Student: Which surface of the target, a ubiquitin-like domain-containing protein from Lachnospiraceae, does this nanobody cover?

Target: MIVLTICTEYNNGKIDVSVKPEQRIRDVLDILNDNSALTLEVPPEGISVRSWRQKTYVNPYLTFKQAGIRHGDRLTVM

Starting binder: EVQLVESGGGLVKPGGSLRLSCAASGFAISGLLMAWFRQAPGKEREFVSKILPSDRLDYADSVKGRFTISRDNAKNSLYLQMNSLRAEDTAVYYCARIIISSGSVVIIWGQGTLVTVSS

Computed backbone of the complex, before any changes:
Amino acid sequence: MIVLTICTEYNNGKIDVSVKPEQRIRDVLDILNDNSALTLEVPPEGISVRSWRQKTYVNPYLTFKQAGIRHGDRLTVM
Amino acid sequence: EVQLVESGGGLVKPGGSLRLSCAASGFAISGLLMAWFRQAPGKEREFVSKILPSDRLDYADSVKGRFTISRDNAKNSLYLQMNSLRAEDTAVYYCARIIISSGSVVIIWGQGTLVTVSS
């Protein structure tokens, strides 16, 4: 498992989570939202994810491994 | 504003006791799978204890009989009573919420509290 910090821009949410590199980024975000651990308030089809280390948007339908996300990375969801 | 905030860590002599607290905010801990983990310098985080949705308790073999996990739903807090402390218990202790959904596991971490056991 890898440890990440996930932030939400519009409500300043911030949590540290462990995830498996083979999980899809979007699936983890949905799990967090469905379990009241992070609130996603974005239009349907409109979630954007930005990697702080990579300084770019990543495709949320990729796994963390496929998107090149590493232990200690910080992601902003907007 | 989801947070898990640990407190109660400190310096204690071998054989001593500490009680750790974890205050949860942004969600209710009642009926959730909650846990304590610890991380010694240079090691991976290791399981210490968990409390299941059913309120069943589970402990790592290394702490059985010495540590007791509990929760207070009214205070939305998780506790770890640590007795008969040993030098090998020195670590940062983390409060955790474990989410298991459709074969996926996601662990939400607190910031940690340091426990040092030194003679």

Tutor: It covers a strand edge, a neighbouring helix and nearby loops, mostly through CDR3. Binder I107 and W109 pair backbones with target S18 and D16, while binder V106 and I108 lie against the helix. Numbering is sequential along each chain, not by antibody convention. All structures and outcomes here are computed predictions, not measurements.

Student: Binder I107 also rests on target M1 and S18. Before I order I107H, does it hurt binding?

Tutor: Yes, predicted binding suffers. Histidine keeps the S18 contacts but loses M1, although binder V106 gains target V17. A polar ring probably suits methionine less well. The parent sequence stays.

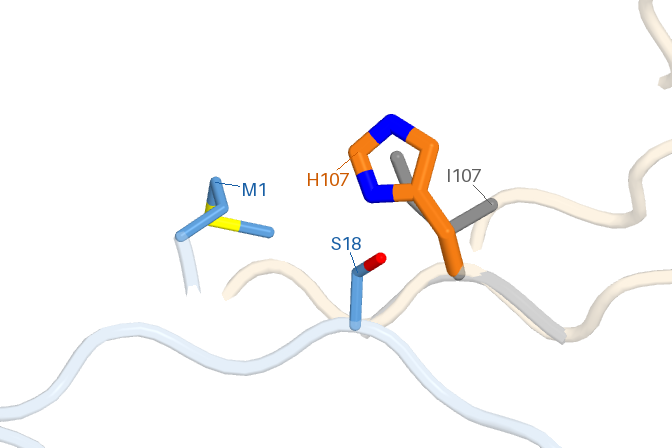
I107H beside target M1 and S18, with the old side chain gray, the new one orange and target residues blue. These views use one predicted model apiece and draw its polar contacts as dashes; the text counts only contacts that most of the models share.

Student: Binder S104 grazes target Q23 and I31, and I108 sits against target L32 and A37. What does S104I/I108T do to binding?

Tutor: Predicted binding is about unchanged, so neither substitution is kept. In a shifted pose, I104 meets target V19, V28 and I31, while T108 only brushes K14, I15 and A37. A hydrophobic gain may offset a loss.

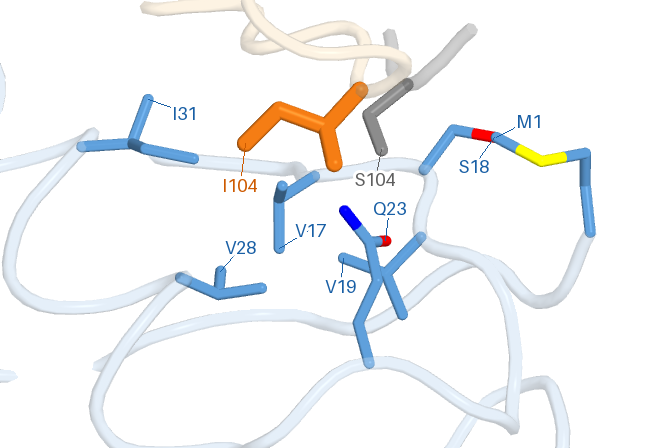
S104I near target V19, Q23, V28 and I31, with the old binder laid onto the new pose.

Student: Binder S101 touches target I31, and I107 touches M1 and S18. How does S101F/I107L affect the bound state?

Tutor: It is destabilised in the model. F101 still meets I31, but L107 loses M1 and binder V106 loses I31. Leucine's different branching may matter, though neither substitution is isolated.

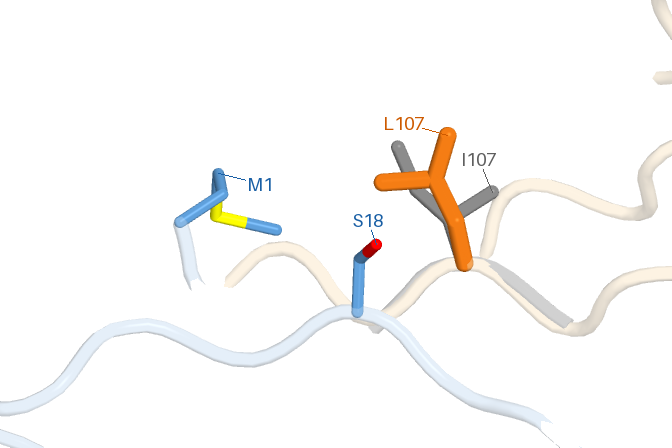
I107L beside target M1 and S18.

Student: Binder I99 leans on target N35, while S104 skims Q23 and I31. Would I99S/S104N hurt binding?

Tutor: Yes, predicted binding suffers badly. This mutant cannot be placed reliably on the target, so no contacts explain the loss or divide the blame.

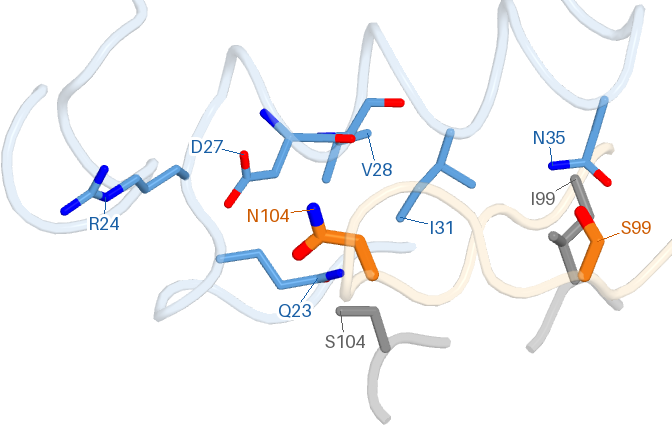
I99S/S104N laid onto the earlier pose, near target Q23, I31 and N35.

Student: Given serine's faint contact with target Q23 and I31, explain what S104Q does.

Tutor: It enhances predicted binding and joins the parent sequence. Q104 hydrogen-bonds to Q23 and lies against I31, and the backbone of binder V105 also bonds to Q23. Glutamine seems long enough to cover the hydrophobic helix residue while bringing its amide to a polar partner.

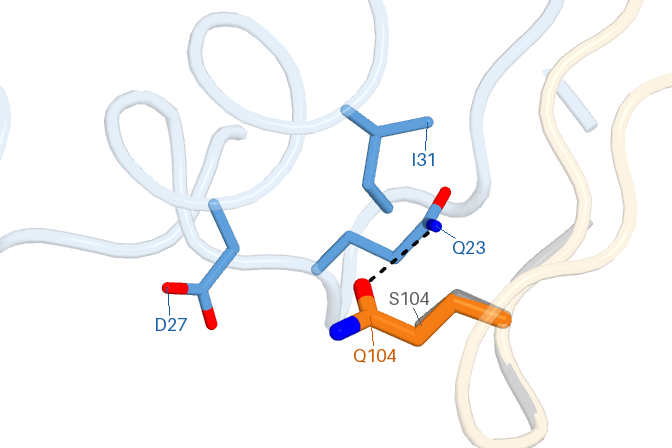
S104Q with target Q23, D27 and I31.

Student: In this parent sequence, binder I99 contacts target I31 and N35. How would you characterise the impact of I99V?

Tutor: The modelled bound state is greatly destabilised. Valine keeps both contacts, but binder V106 loses target L32. Removing one carbon may loosen the neighbouring packing.

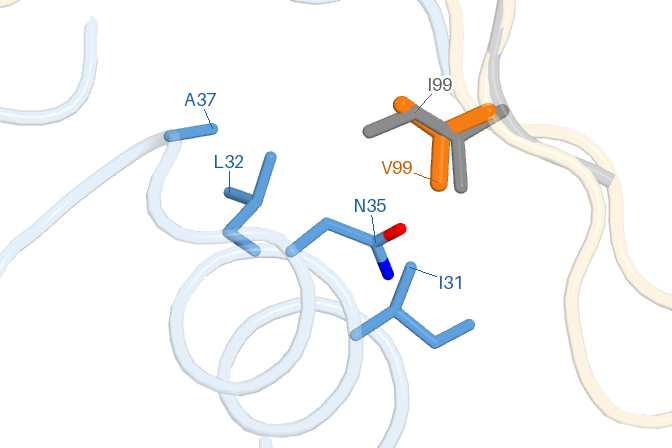
I99V with target I31, L32, N35 and A37.

Student: Binder S102 has no lasting contact with the target. Before I order S102G, does it hurt?

Tutor: No, it is actually predicted to help, and it is carried forward with Q104. Glycine has no lasting contact either, so contacts don't explain this. Perhaps its backbone freedom lets the loop turn more easily.

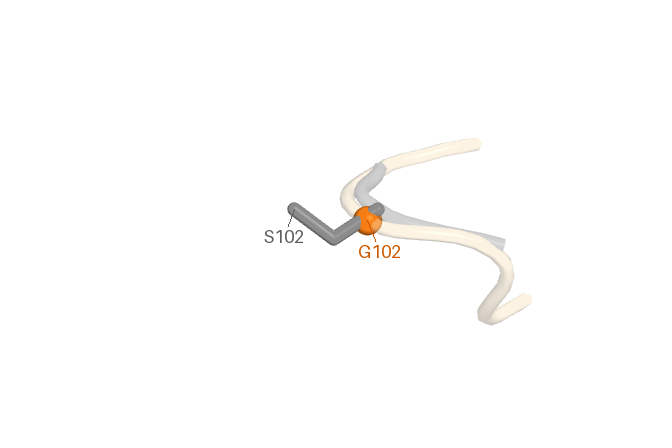
S102G, with no target residue close enough to draw.

Student: What does S101R do, where the binder's serine sits against target I31?

Tutor: It impairs predicted binding. Arginine only skims target I31 and N35, suggesting that a long, charged side chain settles poorly there.

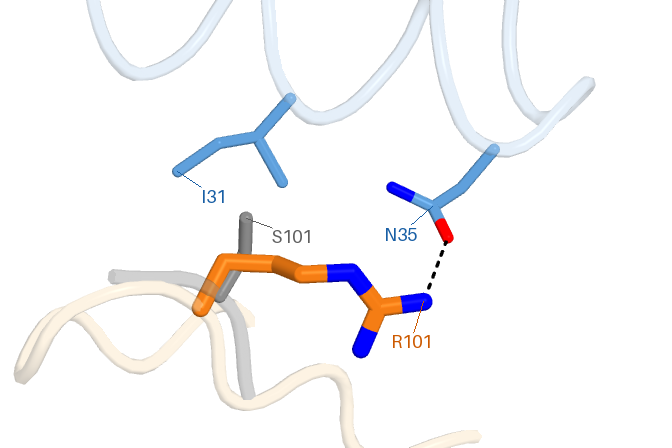
S101R beside target I31 and N35.

Student: How does the bound state respond to I107E, at the binder's contact with target M1 and S18?

Tutor: It is predicted to be strongly destabilised. Glutamate retains both contacts and the backbone bond, while binder I108 trades target A37 for I15. The cost may come from partly burying a charge against methionine.

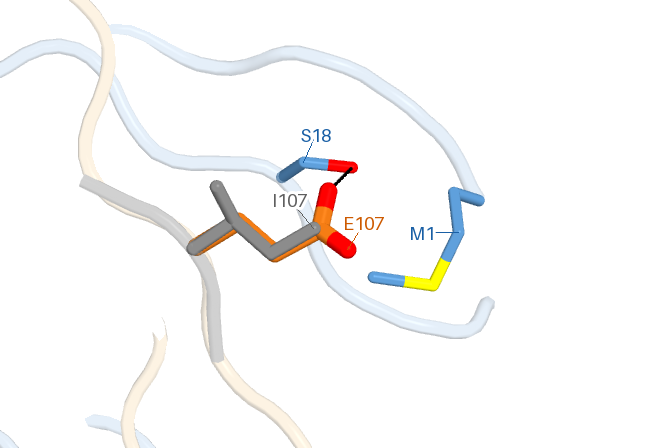
I107E beside target M1 and S18.

Student: Binder I107 still meets target M1 and S18 with Q104 and G102 present. Does I107H hurt in this background?

Tutor: Yes, predicted binding falls sharply. Histidine again holds S18 and loses M1, and binder V106 loses target L32. The altered loop apparently cannot compensate.

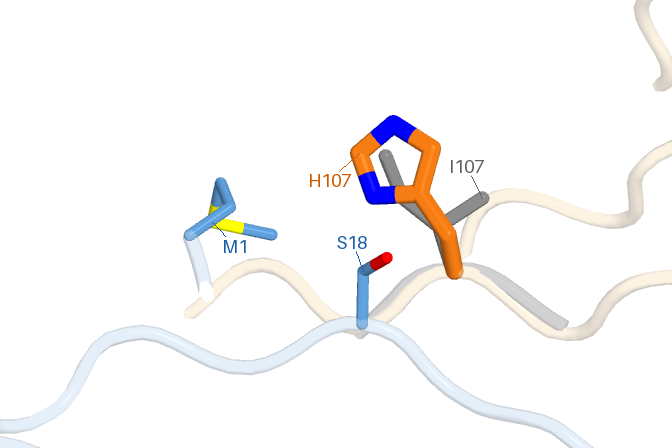
I107H beside target M1 and S18.

Student: Explain what I107G does, removing the side chain that lies on target M1 and S18.

Tutor: It severely impairs predicted binding. Glycine still hydrogen-bonds to S18 through its backbone, but the packing against both residues disappears. Strand pairing alone seems insufficient.

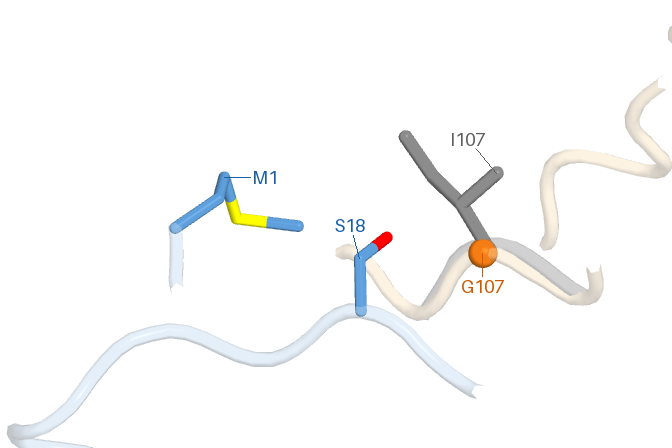
I107G beside target M1 and S18.

Student: Binder R97 hydrogen-bonds to the backbone of target N35. How would you characterise R97K?

Tutor: The computed bound state is much less stable. Lysine keeps that bond, while binder V2 loses target I15. That hardly explains so large a drop, though arginine's broad, flat head may support its surroundings better.

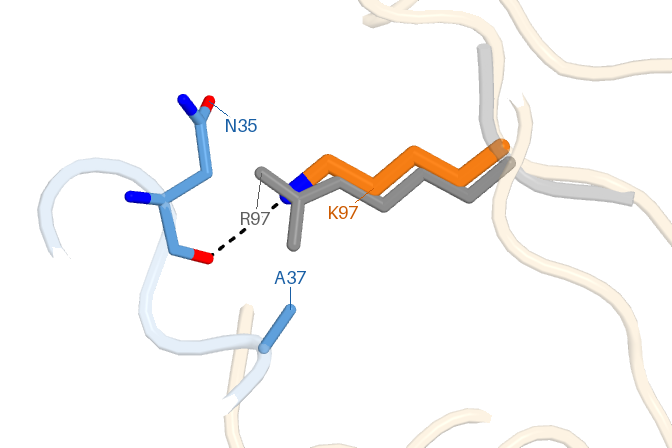
R97K near target N35 and A37.

Student: Would I107Y hurt, putting a ring where isoleucine meets target M1 and S18?

Tutor: Yes, binding is expected to suffer. Tyrosine preserves both contacts and the backbone bond, so merely reaching M1 is not enough. Isoleucine's compact, branched shape probably fits better.

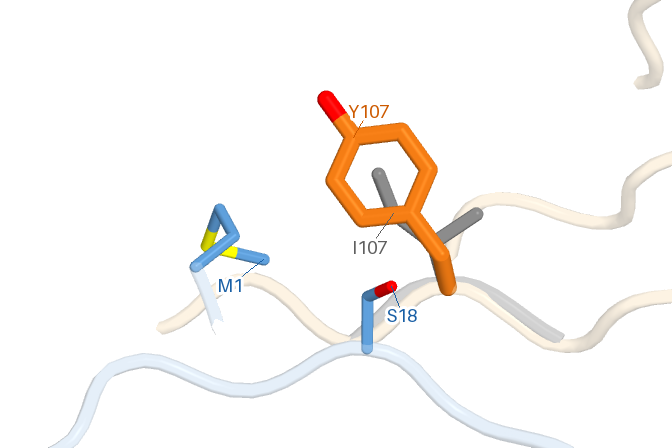
I107Y beside target M1 and S18.

Student: Binder Q104 bonds to target Q23 and touches I31, while I107 holds M1 and S18. What does Q104S/I107R do?

Tutor: It greatly impairs predicted binding. The pose moves, S104 only grazes Q23 and I31, and R107 only brushes target D16 and S18. Losing the bonds to Q23 and this position's backbone pairing may both contribute.

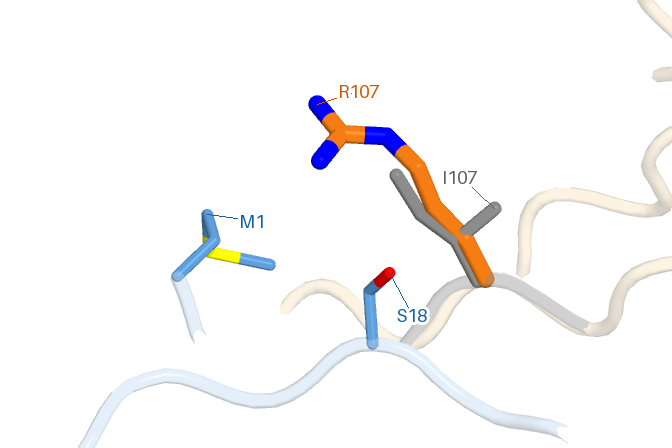
I107R beside target M1 and S18.

Student: How does Q104T affect the bound state, replacing the glutamine that spans target Q23 and I31?

Tutor: It is heavily destabilised in the prediction. Threonine touches both but lacks glutamine's hydrogen bond, probably because it is too short. The pose shifts, and binder V106 and I108 lose target I31 and A37, respectively.

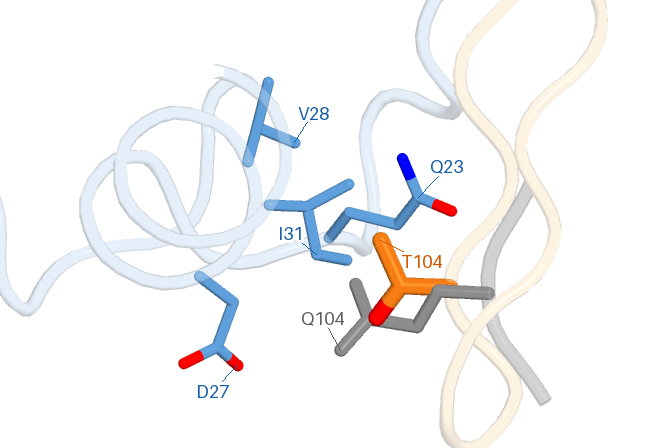
Q104T with target Q23, D27, V28 and I31.

Student: Binder L52, in CDR2, makes no consistent target contact, and V105 bonds through its backbone to target Q23. Before I order L52D/V105E, does it hurt?

Tutor: No, predicted binding improves, and both substitutions are kept. D52 has no consistent contact either, and E105 keeps the same backbone bond. The contacts don't explain the gain, and neither substitution can be credited alone.

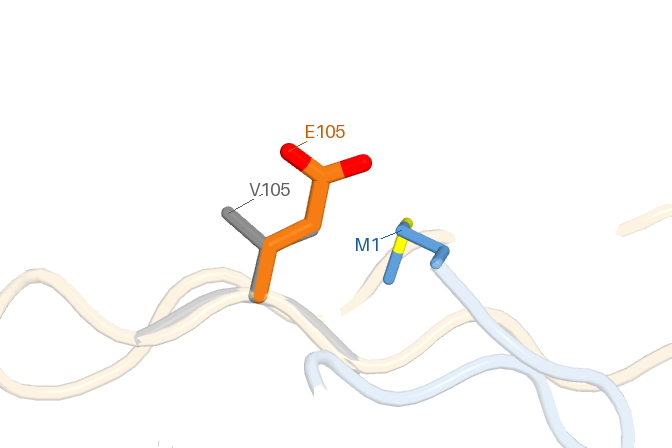
V105E near target M1.

Student: Which mutant ranks highest overall?

Tutor: L52D/S102G/S104Q/V105E, which is predicted to bind far better than the start and has a confidently modelled interface.

Its sequence: EVQLVESGGGLVKPGGSLRLSCAASGFAISGLLMAWFRQAPGKEREFVSKIDPSDRLDYADSVKGRFTISRDNAKNSLYLQMNSLRAEDTAVYYCARIIISGGQEVIIWGQGTLVTVSS

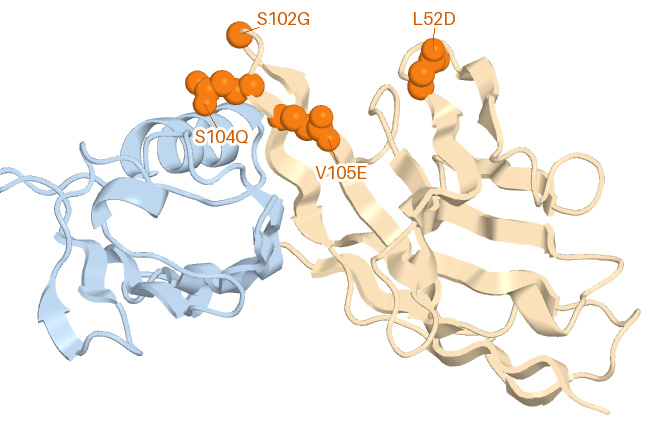
The whole final complex, with the target pale blue, the binder pale orange and side chains that differ from the start as orange spheres.

Student: So what does this target want from a binder?

Tutor: The predictions favor backbone pairing along the strand edge, supported by closely fitting hydrophobic side chains. Binder I107 and W109 pair with target S18 and D16, and isoleucine is the best residue tried against target M1. Binder I99, V106 and I108 cover the helix around target I31 and L32. On the polar side, the predictions favor binder Q104 reaching target Q23 and R97 bonding to the backbone of N35. They also favor a small serine at 101, glycine at 102 and, taken together, acidic residues at 52 and 105.

They argue against charge, rings or glycine at binder position 107, shorter side chains at 99 or 104, arginine at 101 and lysine at 97. Even a conservative substitution that keeps its own contacts can cost much predicted binding.